# Shaping a nanobody against a CatB-related O-acetyltransferase

Our target is a bacterial CatB-related O-acetyltransferase, or possibly one domain of it. The site we are looking at combines a helical stretch with neighbouring strands and loops, where small, nonpolar residues lie among scattered charges.

Here is the target: MAGRDERKERDLAWLERNELRRVLPRYAIGRGSYGNPSVQFEDEGGVLVVGQFCSIAEGVQILLGGEHRADWVTTYPFNVRLRSAWGIAGHPRSKGDVVIGHDVWVGMDVVIMSGVTIGNGAVIGARAVVTRDVPAYGIVAGNPARLVRYRFEAETIARLQALAWWDWPDERIERFVPLMLSGDVAGFLRAAGG

And here is our starting binder, a nanobody of 119 residues: DVQLVESGGGLVQAGGSLRLSCAASGFSVSKYDLTWGRQAPGKGREWVSGILNVDGPTAYASSVKGRFTISRDNAKNTLYLQMNNLKPEDTALYYCARADYSPVKSNYWGQGTQVTVSS

Backbone model:
Amino acid sequence: MAGRDERKERDLAWLERNELRRVLPRYAIGRGSYGNPSVQFEDEGGVLVVGQFCSIAEGVQILLGGEHRADWVTTYPFNVRLRSAWGIAGHPRSKGDVVIGHDVWVGMDVVIMSGVTIGNGAVIGARAVVTRDVPAYGIVAGNPARLVRYRFEAETIARLQALAWWDWPDERIERFVPLMLSGDVAGFLRAAGG
Amino acid sequence: DVQLVESGGGLVQAGGSLRLSCAASGFSVSKYDLTWGRQAPGKGREWVSGILNVDGPTAYASSVKGRFTISRDNAKNTLYLQMNNLKPEDTALYYCARADYSPVKSNYWGQGTQVTVSS
């Protein structure tokens, strides 16, 4: 009893210190999301948006830009190196914003490239390199990351998306936690009106 | 601006049919998961049907399976709900919605269109 309670207290303290809104106050971030990812190339026009109740593991890197132009004659940043070229724009580039939806689990040491949207309920396997959008409730892994499977059948995904439990007030979420922390998704949807 | 505008509701006798439309603007219906919901007077919202953006798989509440069909027309940027064999318990304000990843708002909702089924 005491050992289990001590672990939970330490885990809770860690979550409170690493509440993502607190760690990354400059970005739009939803309730309950936690982690301490490294956000890089923040000056290159991309922004980060993160939904509610995301779990972002250690070592995660989120790149908002920094892409050298492999489609140009050179990849070298002469427009920084040479004062005479400071007026030349377009290098490095950002492919745009990174958007992480609700209830996403980003595994340890994942890299997320600029311009990627990660759908609600997705799972990103440890050390994956995410270069493309991830569909809602998709599980992706590898470098480059590719879809391994979905968490649920299409009907269940559609109902969970429409239910949008992550928008519920805290009191309602707490009431449903015993079902939400179980494998009984059908029972949860029935009880929640999904 | 994201907007969803429902139409096609009305009064119909039990056993009849209606087709609801949801005209979308500010986004492409082919790129988002979309749903129909309904709310009867004095009751909470009920999920009716959904269509996923990838390959267009569809899903239905058990109360409407076999009677309702969700579809979309990408060229017209419009979501549809074909409702057949209507029953008095189908009487409700019908809404369409788009799933979103916003940290403060998960869905965009339309204003709704009223369906009334007389016995």
């Amino acid at each position: 009893m005491a050992g289990r309670d001590e672990r939970k207290e330490r885990d809770l303290a860690w979550l409170e210190r690493n509440e993502l809104r607190r760690v990354l106050p400059r970005y739009a971030i939803g309730r309950g999301s936690y982690g301490n990812p490294s956000v890089q190339f923040e000056d290159e026009g991309g922004v980060l948006v993160v939904g509610q109740f995301c779990s972002i593991a250690e070592g995660v890197q989120i790149l908002l830009g920094g892409e050298h132009r492999a489609d140009w004659v050179t990849t070298y940043p002469f427009n920084v190196r040479l004062r005479s070229a400071w007026g030349i724009a377009g290098h490095p580039r950002s492919k745009g914003d990174v958007v992480i939806g609700h209830d996403v689990w980003v595994g340890m040491d994942v890299v997320i490239m600029s311009g990627v949207t990660i759908g609600n309920g997705a799972v990103i396997g440890a050390r994956a390199v995410v270069t493309r959008d991830v569909p809602a409730y998709g599980i992706v892994a590898g470098n480059p990351a590719r879809l391994v499977r979905y968490r649920f059948e299409a009907e269940t995904i559609a109902r969970l998306q429409a239910l949008a439990w992550w928008d519920w007030p805290d009191e309602r979420i707490e009431r449903f936690v015993p079902l939400m922390l179980s494998g009984d998704v059908a029972g949860f949807l029935r009880a929640a009106g999904g | 601006d994201v907007q969803l505008v429902e139409s096609g509701g009305g009064l119909v006798q039990a056993g009849g049919s209606l087709r609801l439309s949801c005209a979308a603007s500010g986004f492409s219906v082919s790129k988002y998961d979309l749903t129909w919901g309904r709310q009867a007077p004095g009751k909470g919202r009920e999920w009716v049907s959904g269509i996923l953006n990838v390959d267009g798989p569809t899903a239905y509440a058990s109360s409407v399976k076999g009677r309702f069909t969700i579809s979309r027309d990408n060229a017209k940027n419009t979501l549809y709900l074909q409702m057949n064999n209507l029953k008095p318990e189908d009487t409700a304000l019908y809404y369409c919605a788009r799933a979103d990843y916003s940290p403060v708002k998960s869905n965009y909702w339309g204003q709704g269109t009223q369906v009334t089924v007389s016995s």

All the structures and outcomes we discuss are computed rather than measured, so real binding may differ. Residues are numbered sequentially along each chain, without an antibody numbering scheme.

Let's get our bearings. The nanobody has three binding loops, CDR1 to CDR3, on a supporting framework. Its Trp47, Leu52, Pro57 and Ala59 lie against the target's helix, while Asp33 forms a hydrogen bond to target Gln161 and Lys65 a salt bridge with target Glu155. In CDR3, Tyr101 and Pro103 rest on the adjacent strands and loops, and Ser106 hydrogen-bonds to target Asp167. Each design is made from the best one so far, the current lead, and compared with it.

## The edge of CDR2 and the end of CDR3

We begin with N53W in CDR2, and its predicted effect on binding is about nil. Asn53 has no lasting contact with the target, whereas tryptophan lies against target Asp133, Val134 and Pro135. Touching more surface, then, need not bring a gain. We keep the starting design.

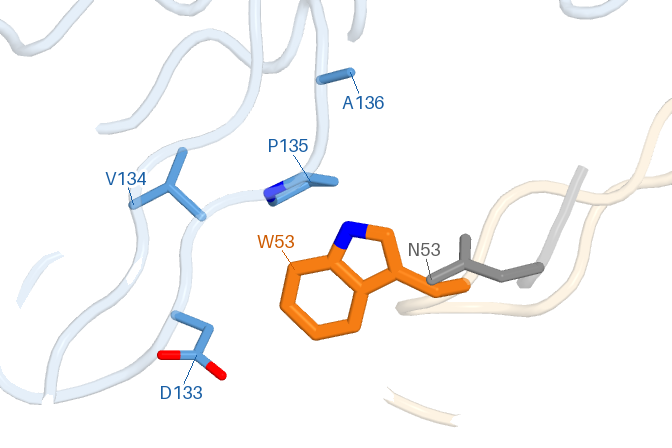
N53W beside target Asp133, Val134 and Pro135, with the old side chain in gray, the new one in orange and target residues in blue. The close-ups each come from a single predicted structure, whose polar contacts are dashed; some don't hold up in repeat predictions, and the text doesn't count them.

For N107Y, in CDR3, modelled binding deteriorates. Asn107 only grazes target Gln161, Ala162, Ala164 and Asp167, yet with tyrosine the nanobody has no reliable placement on the target. Perhaps this corner has room for a small amide and too little for a ring.

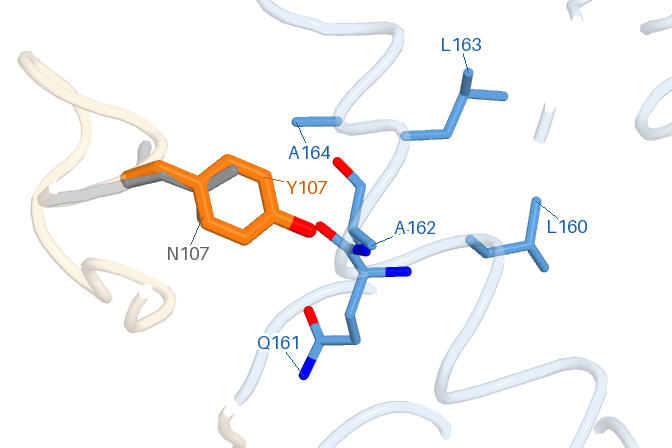
N107Y laid onto the earlier design's pose, near target Gln161, Ala162 and Ala164.

With N107W at the same position, predicted affinity goes down. Tryptophan is larger still, and the light contacts of asparagine again give way to an uncertain complex. That fits our suspicion about space, and Asn107 stays.

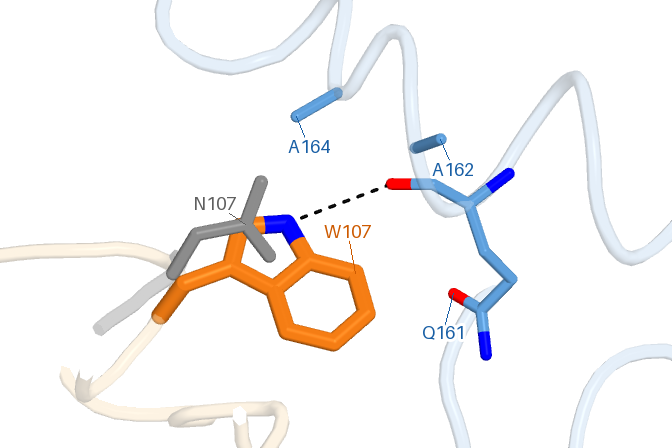
N107W with target Gln161, Ala162 and Ala164.

## CDR3 and CDR1 across the strands and helix

Now set Y101G, in CDR3, against the current lead: predicted binding is weaker. Tyr101 covers target Val99, Gly101, Thr117, Gly119 and Asn120. Glycine has no side chain to cover that patch and also loosens the backbone, and either could explain why no convincing arrangement emerges.

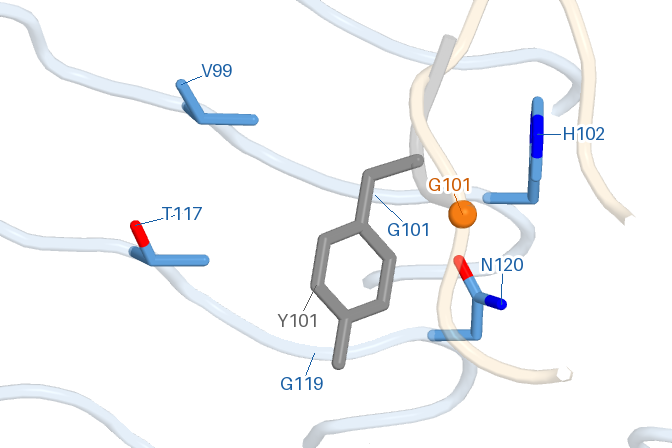
Y101G with target Val99, Gly101, Thr117, Gly119 and Asn120.

Over in CDR1, T35V has an unfavorable predicted effect on binding. Thr35 just brushes target Ala162, and the valine design cannot be placed with confidence. The two side chains are nearly the same size, so the hydroxyl may matter, although the contacts don't show how.

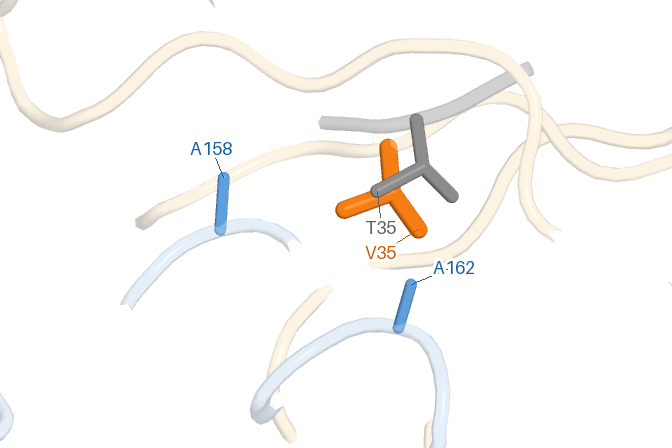
T35V near target Ala158 and Ala162.

For T35Y, binding is expected to deteriorate. Threonine's faint contact with the helix again gives way to an unsettled complex. Tyrosine does carry a hydroxyl, but on a bulky ring, so this position may need something both small and polar. We keep Thr35.

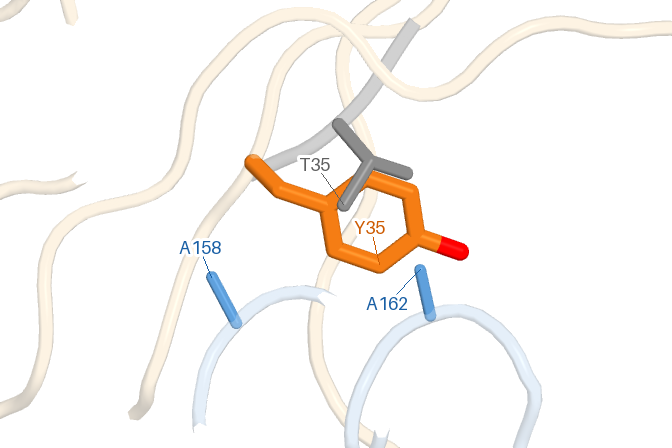
T35Y near target Ala158 and Ala162.

The next design pairs S28T in CDR1 with N107H in CDR3, and predicted affinity goes down. Ser28 has no regular partner on the target, Asn107 skims the region around target Gln161, and the variant has no dependable placement. We cannot separate the mutations, though histidine is another ring at position 107.

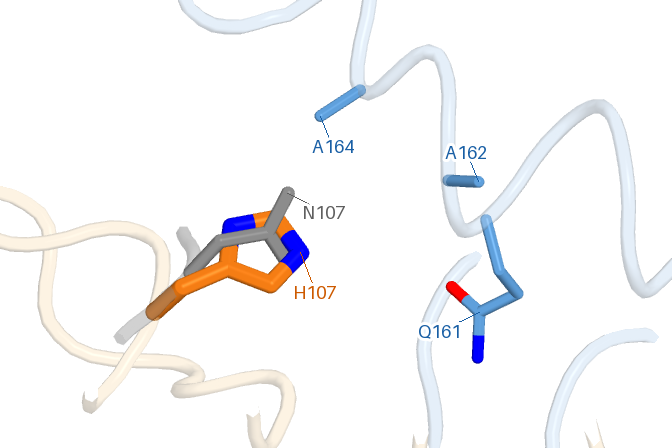
N107H with target Gln161, Ala162 and Ala164.

## The middle of CDR3

Compare D100S with the current lead: predicted binding is far stronger. Asp100 hardly reaches target His102 and Asn120, whereas Ser100 engages both through hydrogen bonds involving backbone atoms. The nanobody's Pro103 also gains contact with target Gly51. A smaller, uncharged residue plausibly lets the loop settle closer, without the cost of stripping water from a carboxylate. This design becomes the current lead.

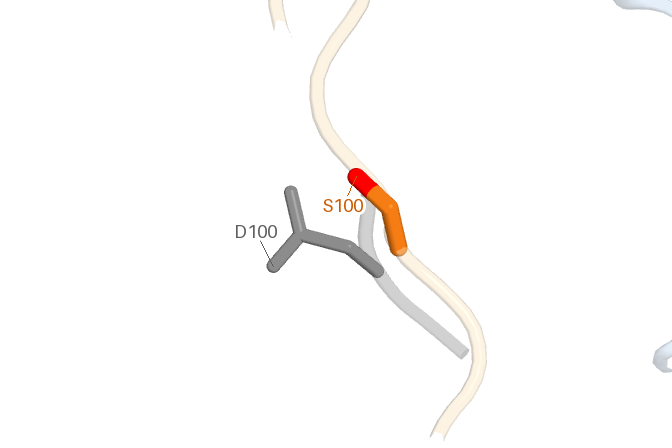
D100S, with no target residue close enough to be drawn.

Further along the loop, V104P has a strongly unfavorable predicted effect on binding. Val104 makes no consistent target contact, yet the proline design finds no reliable fit. Proline restricts the backbone and removes its amide hydrogen, so it may distort the loop that positions its neighbours. Val104 stays.

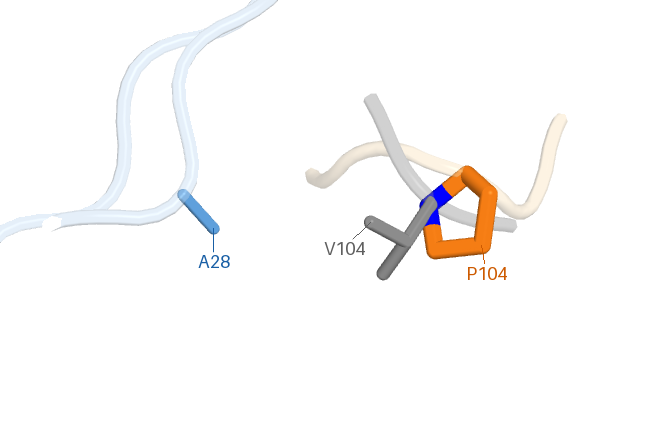
V104P near target Ala28.

For Y101R, modelled binding deteriorates. Arginine keeps tyrosine's contacts with target Val99, Gly101 and Thr117, but loses those with target Gly119 and Asn120. Its hydrocarbon stem can lie along this uncharged patch, while its charged tip is probably less welcome. The current lead stands.

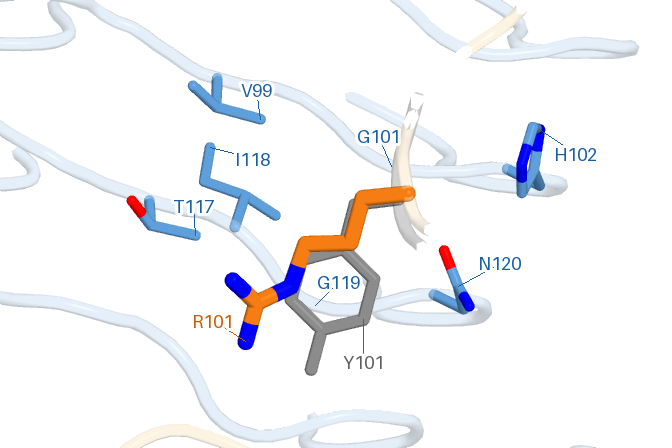
Y101R with target Val99, Gly101, Thr117, Gly119 and Asn120.

When we combine T35I in CDR1 with P103M in CDR3, predicted affinity drops sharply. In the current lead, Thr35 grazes target Ala158, and Pro103 nestles against target Ala28, Ile29, Gly30, Val50 and Gly51. The variant gives no trustworthy complex. Losing proline's compact, rigid ring could be responsible, as could losing the small, polar threonine.

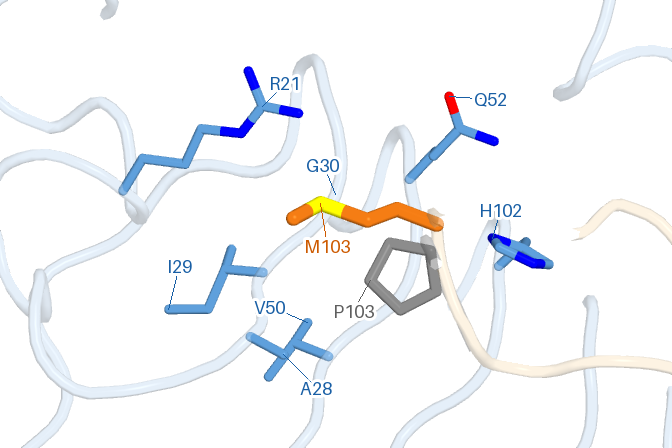
P103M with target Ala28, Ile29, Gly30 and Val50 among the surrounding residues.

Take Y101M against the current lead: predicted binding is stronger. Methionine holds on to target Val99, Gly101 and Thr117 and gives up target Gly119 and Asn120, while the nanobody's Pro103 loses target Gly30 and Gly51. Contacts alone don't explain the gain, since arginine touches the same residues as methionine. A flexible, nonpolar chain may simply suit this patch better. We carry Y101M forward with D100S.

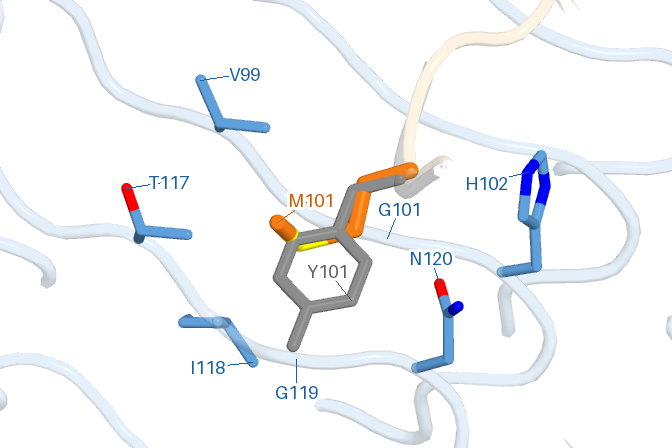
Y101M with target Val99, Gly101, Thr117, Gly119 and Asn120.

From there, M101D has a strongly unfavorable predicted effect on binding. Where methionine covers target Val99, Gly101 and Thr117, the short, charged aspartate leaves the nanobody without a clear placement. Taken together, our variants suggest that position 101 needs a sizeable side chain with no charge. Met101 stays.

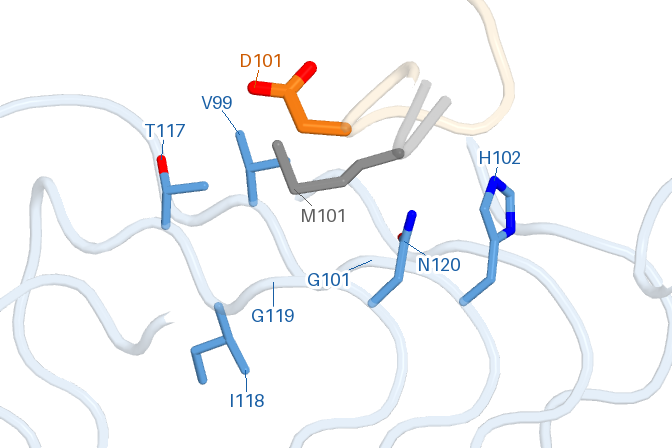
M101D with target Val99, Gly101, Thr117 and their neighbours.

## CDR2 and the neighbouring loops

For N53W together with V54Y, both in CDR2, binding is expected to improve. Beforehand, Asn53 only brushes target Pro135, and Val54 rests on it. Now Trp53 lies against target Asp133 and Pro135, and Tyr54 spans target Pro135 and Leu147. Elsewhere, the nanobody's Lys31 gains a salt bridge with target Asp133, while its Leu52 meets target Tyr150 and its Asp55 hydrogen-bonds to that tyrosine.

Aromatic rings generally sit well on proline and leucine, which may help seat the whole loop. N53W alone makes little difference in the starting design, but we have no design with V54Y alone, so the credit goes to the pair. Both join the current lead.

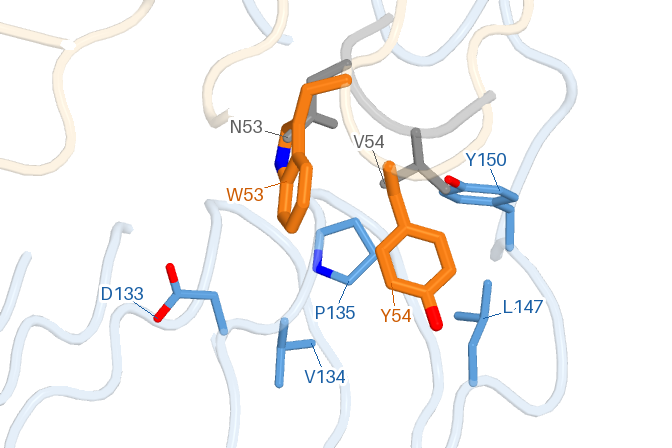
N53W and V54Y with target Asp133, Pro135, Leu147 and Tyr150.

With D33W in CDR1 and D55I in CDR2, predicted affinity falls steeply. Asp33 hydrogen-bonds to target Gln161, and Asp55 to target Tyr150. Neither new side chain can accept such a bond, and the complex becomes uncertain. Lost polar contacts or added bulk could be the cause, and we cannot single out either mutation. Both aspartates stay.

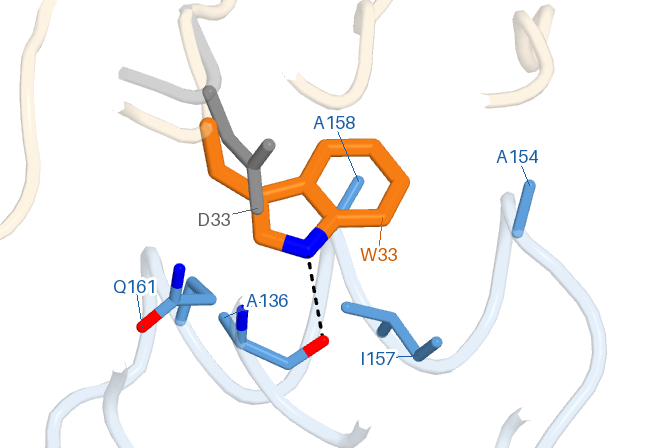
D33W with target Ala154, Ile157, Ala158 and Gln161.

Now weigh Y54D in CDR2 plus S100Y in CDR3 against the current lead: predicted binding is far weaker. Tyr54 covers target Pro135 and Leu147, Ser100 bonds with target His102 and Asn120, and their replacements yield no credible arrangement. A charge on a nonpolar patch and a large ring in a close-fitting loop are both plausible causes. We keep neither mutation.

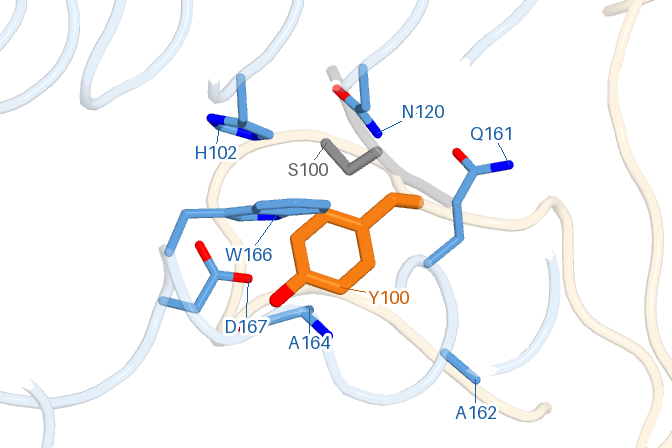
S100Y laid onto the earlier design's pose, near target His102, Asn120, Gln161 and Asp167.

## The whole interface

Our best design overall carries N53W, V54Y, D100S and Y101M, and it is predicted to bind far better than the starting nanobody.

Here is its sequence: DVQLVESGGGLVQAGGSLRLSCAASGFSVSKYDLTWGRQAPGKGREWVSGILWYDGPTAYASSVKGRFTISRDNAKNTLYLQMNNLKPEDTALYYCARASMSPVKSNYWGQGTQVTVSS

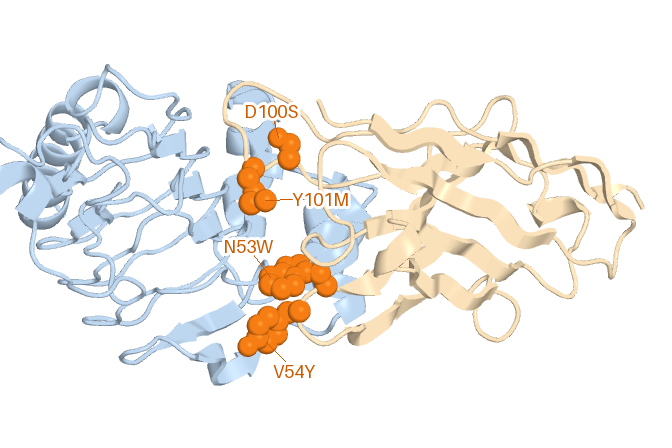
The whole final complex, with the target in pale blue, the binder in pale orange and the side chains that differ from the start as orange spheres.

So what does this target want from a binder? In CDR3, the predictions favor a small, neutral residue at 100, beside target His102 and Asn120, and a sizeable, uncharged one at 101, with methionine the best of those tried. Ser102 adds a backbone hydrogen bond to target His102, Pro103 fits against target Ala28 to Gly30 and Val49 to Gly51, and Asn107 bonds to the backbone of target Gln161.

In CDR2, they favor the aromatic pair at 53 and 54 around target Pro135, while the nanobody's Leu52 and framework Trp47 cover the helix. Polar partners complete the modelled interface: Lys31 for target Asp133, Asp33 for target Gln161 and Asp55 for target Tyr150.

The predictions argue against glycine or a charge at binder position 101, proline at 104, aromatic rings at 107, and valine or tyrosine at 35. Replacing Asp33, Tyr54, Asp55, Ser100 or Pro103 also looks risky, although that evidence comes only from paired mutations. And they favor care with residues that scarcely meet the target, since changing one can still unsettle the whole modelled complex.